A tryptophan on a loop, close to a helical leucine and cysteine, marks one end of this site on [ribosomal protein bS18]-alanine N-acetyltransferase. The binder is a helical miniprotein of 71 residues. Every structure and outcome here is a computed prediction, and none comes from an assay.

Target sequence: MLQIAPLDWQPEIVVVEQQAHALAWSERLLQSCFGSGYKNWGAWVDQHLAAFLIVQEVLDEWTVMNIATAVRFQRQGVATQLIQHLQKQASQQQAIIWLEVRASNEAAIQLYLKCGFVERGKRARYYRNADDTREDAIVMSWQA

Starting binder: MPKRRKRILNYARDFFKQNPDEFLRVLPELRGSKEKIDAGDEDALDDLHYYLRRPGNQELFEAFVKFAKSQ

Co-folded model of the target and the binder:
């Protein structure tokens, strides 16, 4: 059974990050997101961290900074459940959720659209690719 | 641009107005110019706000959040 709860720093976060992203954040960068102004969530299956969500909070605007799902648990609705959990929290606090996603990441864009996110704009050449080219970010938001 | 977002971008500008030594330090790293930031150019303010929120800028980010809450 999947359990979602507040996430404190733990080393398994690095493992999940590396499984989820080709250009993974460093441990130091991940650790820097566990201080004031962040409200992070984990999804566990039994005692294993299946996915995490890094969220910055500035007043009533919440920004999804990172979402990662361990390879074993990918494409099983875990990321959707984390986003829906965040949407429930945001509704209770009347917050707007913002995020950026690679323009080429069609699967993630469709997931956010199905969750009710709306495209708001683009950030030109925001993401670096492995070959040093850049691609746009799609900016999306959600509000109850 | 949602009204809430524009307000937070303006808070980023106001934060640096009250912290001019920090502004001078970060200005070379910004894509926008001081002139565009002062004029309220939305792309320049968005760049400024994005700089404040970058992972690894924890101390600066915490100061900004505290400033924004006090407004």
């Amino acid at each position: 059974m999947l359990q979602i709860a507040p996430l404190d720093w733990q080393p398994e976060i690095v493992v999940v990050e590396q499984q989820a992203h080709a250009l993974a954040w460093s441990e130091r960068l991940l650790q820097s997101c566990f201080g004031s102004g962040y409200k992070n969530w984990g999804a566990w299956v039994d005692q294993h961290l299946a996915a995490f969500l890094i969220v910055q909070e500035v007043l009533d605007e919440w920004t999804v900074m990172n979402i990662a799902t361990a390879v074993r648990f990918q494409r099983q609705g875990v990321a959707t459940q984390l986003i829906q959990h965040l949407q429930k929290q945001a509704s209770q606090q009347q917050a707007i959720i913002w995020l950026e996603v690679r323009a080429s990441n069609e699967a993630a864009i469709q997931l956010y659209l199905k969750c009710g996110f709306v495209e708001r704009g683009k950030r030109a050449r925001y993401y670096r690719n492995a070959d040093d080219t850049r691609e746009d970010a799609i900016v999306m938001s959600w509000q109850a | 641009m949602p009204k809430r977002r524009k307000r937070i971008l303006n808070y980023a500008r106001d934060f640096f107005k009250q912290n001019p030594d920090e502004f001078l330090r970060v200005l070379p790293e910004l894509r926008g110019s001081k002139e565009k930031i002062d004029a309220g150019d939305e792309d320049a303010l968005d760049d400024l706000h994005y700089y404040l929120r970058r992972p690894g800028n924890q101390e600066l980010f915490e100061a900004f959040v505290k400033f924004a809450k006090s407004q």

Each mutant is built from and compared with the working design, the best so far.

## Mutant 1: D46N

What happens when binder D46, in helix 4, loses its charge through D46N?

Prediction: The edit is tolerated, and the working design stays. The salt bridge to target R123 dwindles to a faint contact, but binder D47 now pairs with that arginine, which may compensate.

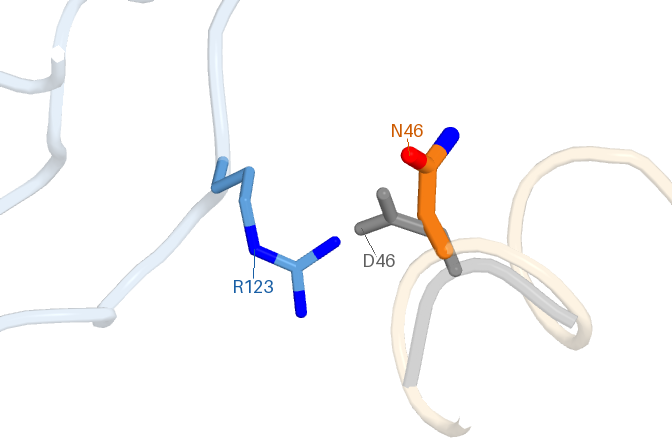
D46N beside target R123, with the old side chain gray, the new one orange and target residues blue. These views use one predicted model apiece and draw its polar contacts as dashes; the text counts only contacts that most of the models share.

## Mutant 2: D46Y

How does an aromatic ring fare there, with D46Y?

Prediction: The rank holds level, so D46 remains. The tyrosine rests against target R123 and hydrogen-bonds to target E100, while binder D43 and D47 form salt bridges with R123. Neighbouring acids seem able to stand in for D46.

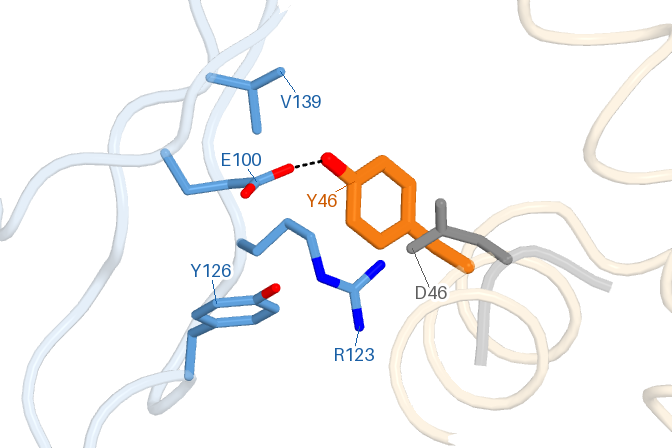
D46Y with target E100, R123, Y126 and V139.

## Mutant 3: Y50V and G56L

What follows from Y50V in helix 4 together with G56L in the next loop?

Prediction: The mutant ranks far lower and is dropped. Binder Y50 had lain against target Y126, and the G56 backbone had hydrogen-bonded to target S32. The mutant cannot be placed reliably, so neither edit can be singled out.

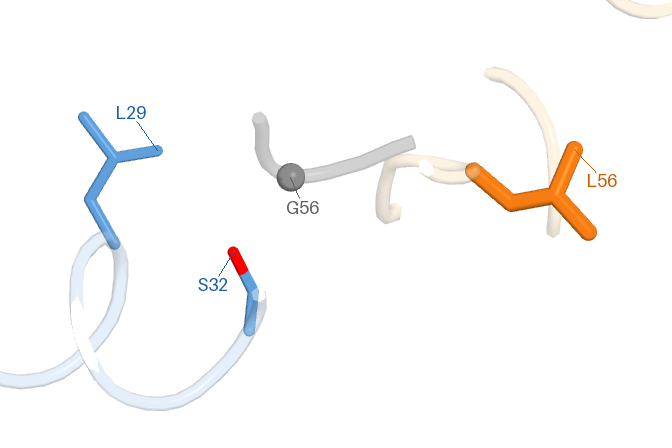
G56L laid onto the earlier design's pose, near target L29 and S32.

## Mutant 4: R4Y

What does R4Y do in helix 1?

Prediction: The ranking hardly moves, and R4 stays. The arginine's salt bridge to target D60 and hydrogen bond to the target Q94 backbone disappear. Tyrosine lies against target D60, E61 and I96, apparently an even trade.

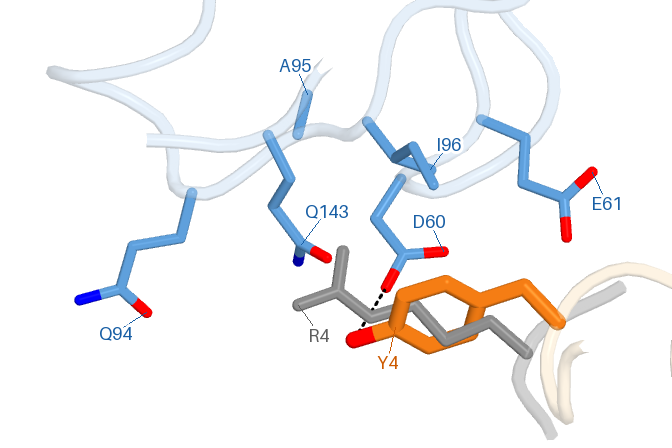
R4Y with target D60, E61, Q94 and I96.

## Mutant 5: K3E and G56Q

How does the charge reversal K3E in helix 1 combine with the loop edit G56Q?

Prediction: The pair is advantageous and becomes the working design. Binder position 3 makes no lasting contact before or after. The new glutamine reaches target L29, and the backbone hydrogen bond to target S32 passes from binder G56 to P55. Binder R5 and R53 also no longer sit close to the like charge of target R123. The glutamine's contact may help, but the edits are not tested separately.

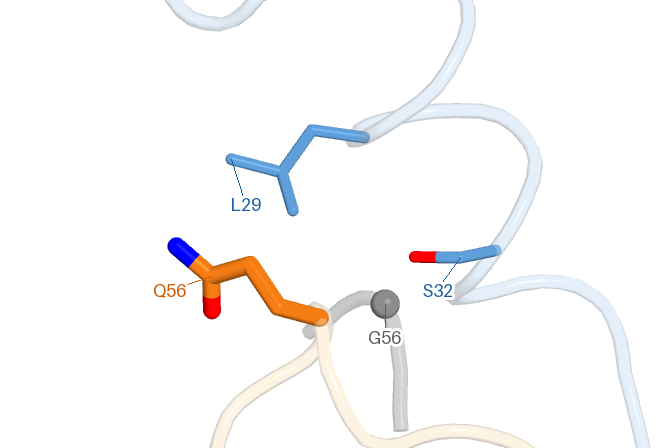
G56Q with target L29 and S32.

## Mutant 6: R4F and R7H

What if R4F and R7H replace neighbouring arginines in helix 1?

Prediction: This is very damaging, and both arginines are retained. Each had formed a salt bridge with target D60. Phenylalanine settles against target D60, E61 and I96, while histidine finds no steady partner. Since R4Y was tolerated, losing R7 or both charges together may be the cost.

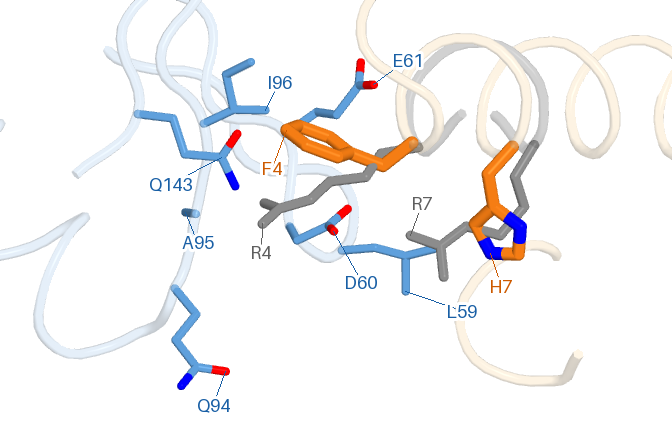
R4F and R7H with target D60, E61, Q94 and I96.

## Mutant 7: Y50H and Q58S

What comes of Y50H in helix 4 with Q58S in helix 5?

Prediction: The mutant ranks about the same and is not adopted. Like the tyrosine, histidine lies against target R123 and Y126, and it adds a hydrogen bond to Y126 while losing contact with target E100. Binder Q58 only grazed the target here, as does serine, so little seems to be sacrificed.

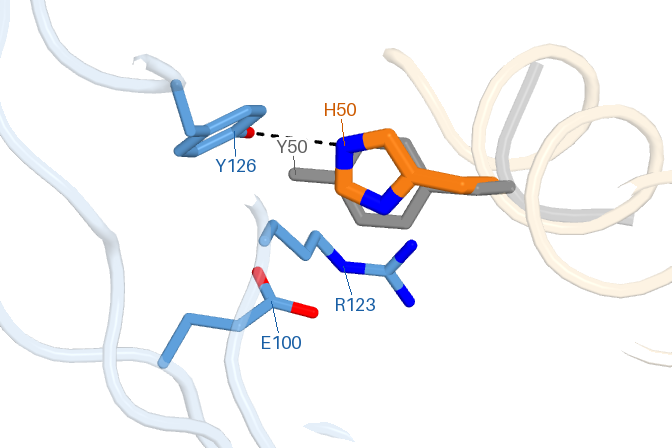
Y50H with target E100, R123 and Y126.

## Mutant 8: R4M and A68F

How do the hydrophobic edits R4M in helix 1 and A68F in helix 5 fare?

Prediction: They rank much lower and are discarded. Methionine exchanges the arginine's polar bonds for packing on target D60, E61 and I96. Binder A68 had touched target L59, and phenylalanine reaches target V58 as well. The ring may crowd this edge, but the contacts do not establish the cause.

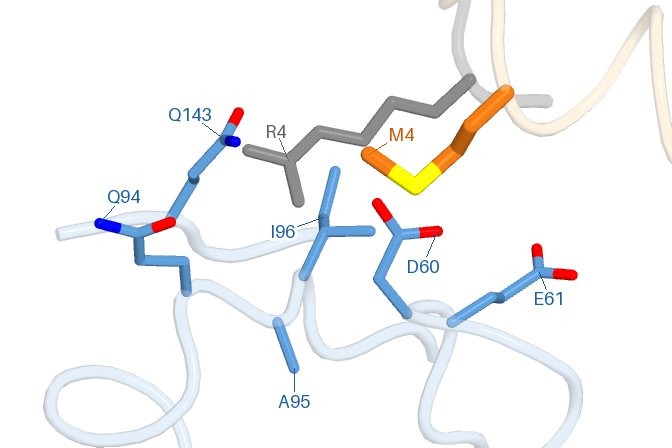
R4M with target D60, E61, Q94 and I96.

## Mutant 9: R4S

What happens when R4S shortens that helix 1 side chain?

Prediction: The mutant ranks higher and takes over as the working design. Serine gives up the bonds to target D60 and Q94 and hydrogen-bonds to target E61. A short hydroxyl group seems to suit this spot, where the arginine's salt bridge appears dispensable.

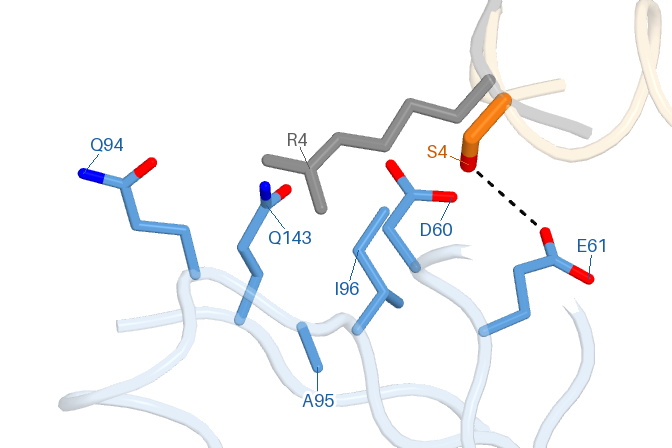
R4S with target D60, E61, Q94 and I96.

## Mutant 10: G32A and Q58S

What is the effect of the loop edit G32A alongside Q58S?

Prediction: The pair is severely damaging and is set aside, with no dependable pose. Binder G32 had no stable target contact, while Q58 in this working design hydrogen-bonds to the target S36 backbone. Losing that bond may matter, or the binder's loop may need glycine's flexibility.

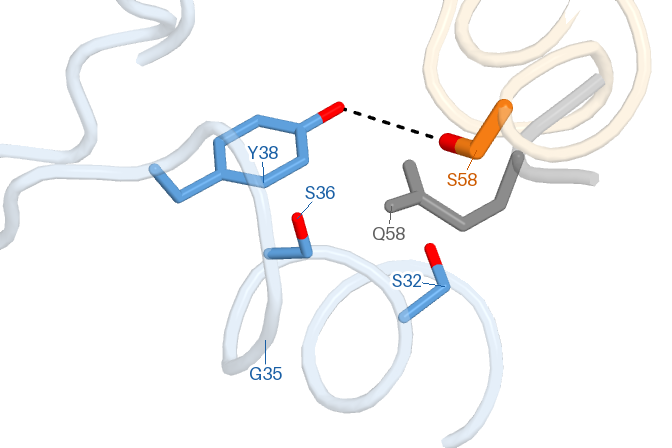
Q58S with target S32, G35, S36 and Y38.

## Mutant 11: E62Q

What does neutralizing a helix 5 glutamate through E62Q do?

Prediction: It is tolerated without gain, so E62 stays. Glutamine keeps the packing on target S36 and hydrogen-bonds to its backbone, while binder Q58 switches to target S32 and Y38. Binder P55 loses its bond to S32, so hydrogen bonds seem mostly to be reshuffled.

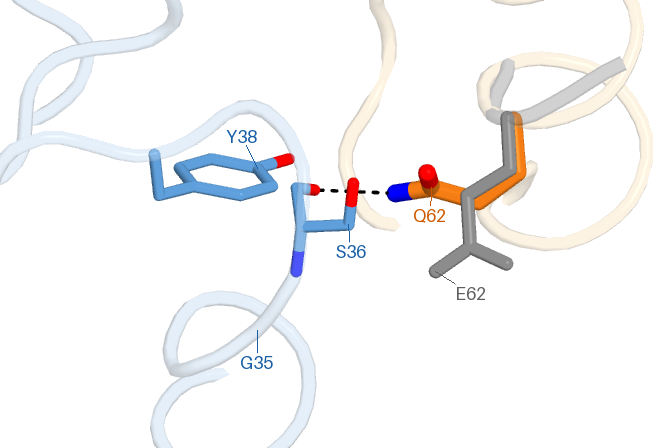
E62Q with target G35, S36 and Y38.

## Mutant 12: L9Y

How does helix 1 respond to L9Y?

Prediction: The rank is essentially unchanged, and L9 is kept. Neither side chain holds a contact with the target, which probably explains the indifference.

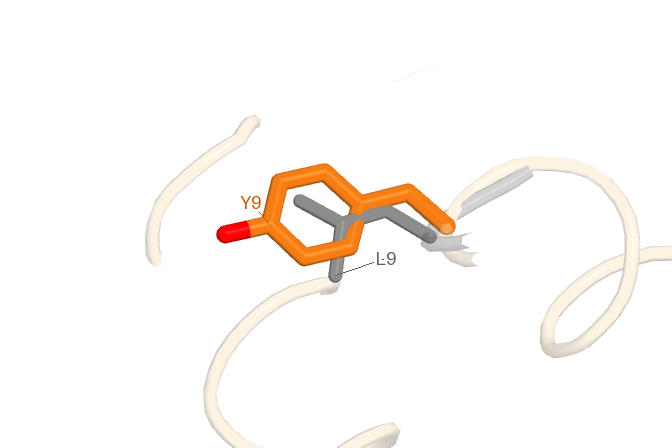
L9Y, with no target residue close enough to be drawn.

## Mutant 13: F61A

What happens when F61A removes a ring from helix 5?

Prediction: The mutant falls far down the ranking, so F61 stays. The ring had covered target G37, Y38, Q56 and V58, whereas alanine only brushes target Q56. The hydrogen bonds from binder S4 and R5 to target E61 also vanish, suggesting that the ring steadies the wider interface.

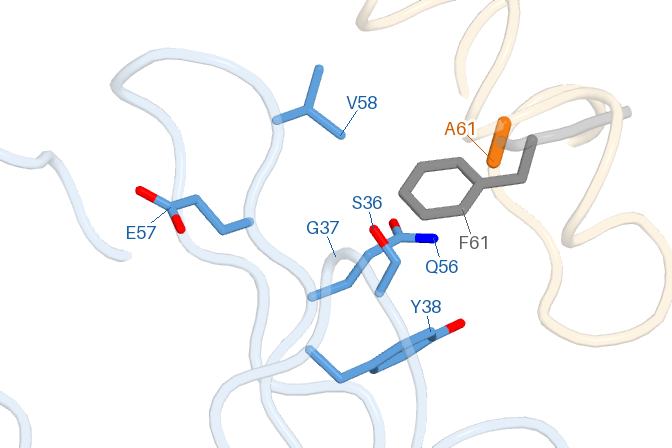
Binder F61A with target G37, Y38, Q56 and V58.

## Mutant 14: P2S

What does P2S do in the loop before helix 1?

Prediction: It ranks lower and is not carried forward. Proline had rested on target W98, but serine merely skims target E61 and I96. A nonpolar ring probably suits the tryptophan's face better.

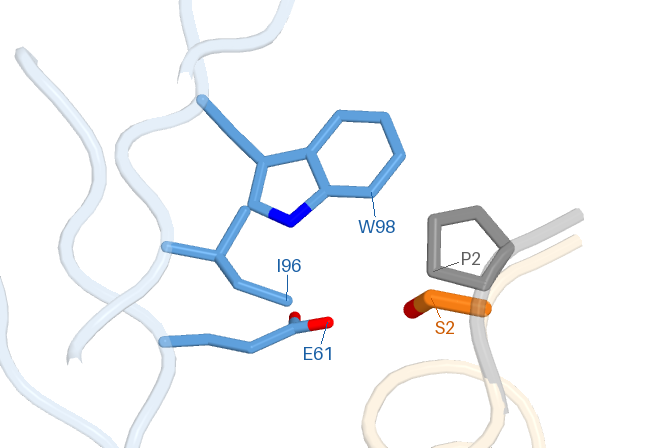
P2S with target E61, I96 and W98.

## Mutant 15: R5Y

How does R5Y in helix 1 compare?

Prediction: The edit is strongly damaging, and R5 remains. Tyrosine preserves the backbone hydrogen bond to target E61 and the packing on E61 and target W98, but cannot form the salt bridge. That points to the charge, although binder D47 and Y50 also lose polar contacts.

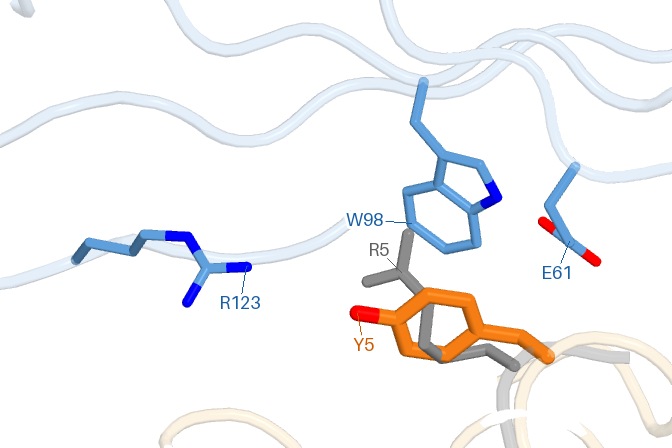
R5Y with target E61, W98 and R123.

## Mutant 16: Y50H and Q58S with S4

What do Y50H and Q58S do now that the binder carries S4?

Prediction: This time they rank lower and are left out. Here binder Y50 hydrogen-bonds to target E100, and Q58 to the target S36 backbone. Both bonds go, and histidine's bond to target Y126 apparently does not make up for them. The same edits may cost more when there is more to lose.

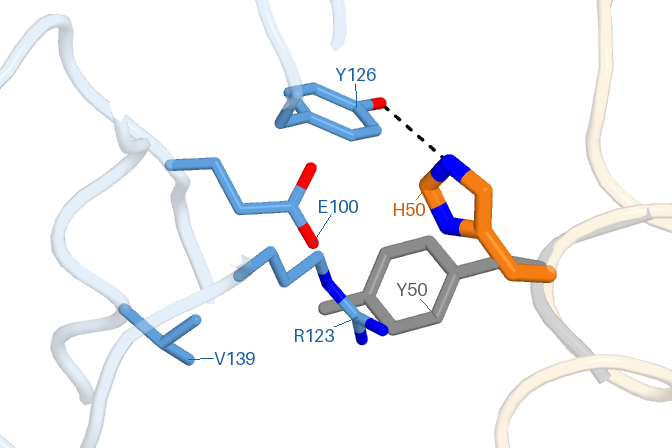
Y50H with target E100, R123, Y126 and V139.

## Mutant 17: P55E and V65Q

What results from the loop edit P55E with V65Q in helix 5?

Prediction: The mutant ranks far lower, lacks a trustworthy pose and is dropped. Binder P55 had nestled among target W25, L29, C33 and M65, while binder V65 only grazed target E57 and V58. Charge in that nonpolar pocket is the likelier problem, though neither edit is isolated.

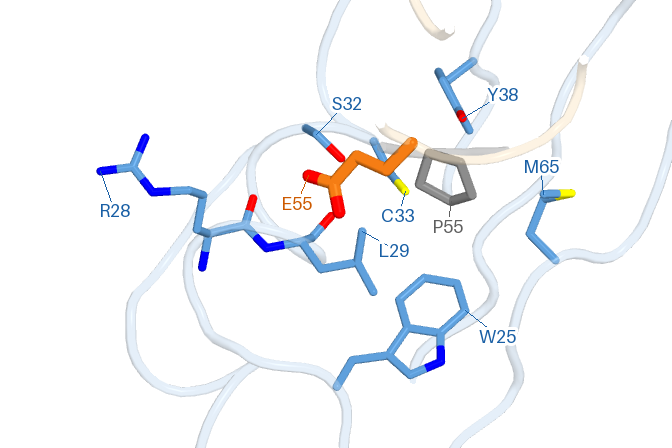
P55E laid onto the earlier design's pose, with target W25, L29, C33 and M65.

## What the target wants

The best design is mutant 9, carrying K3E, R4S and G56Q. It ranks far above the start, and its interface is predicted with confidence.

Final binder: MPESRKRILNYARDFFKQNPDEFLRVLPELRGSKEKIDAGDEDALDDLHYYLRRPQNQELFEAFVKFAKSQ

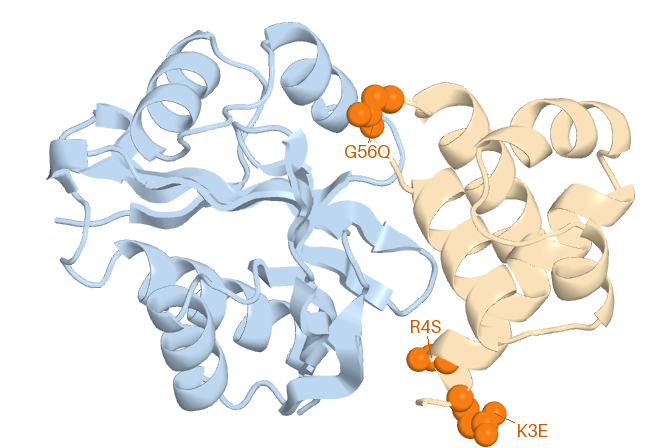
The final complex, with the target pale blue, the binder pale orange and side chains that differ from the start as orange spheres.

The predictions favor a large ring at binder position 61, over target G37, Y38, Q56 and V58, and proline at position 2 against target W98. For target E61, they favor a positive charge at binder position 5 and a small hydrogen-bonding side chain at position 4.

Evidence from paired edits is less certain. It favors binder P55 in the pocket by target W25, Y50 against target E100, R123 and Y126, and glutamines at binder positions 56 and 58, beside target L29 and S36. Binder positions 9, 46 and 62 accept the substitutions tried.

The predictions argue against shrinking binder F61, removing the charge of R5 or trading P2 for serine. More tentatively, they discourage charge at binder position 55, bulk at 68, and replacing R7 or G32.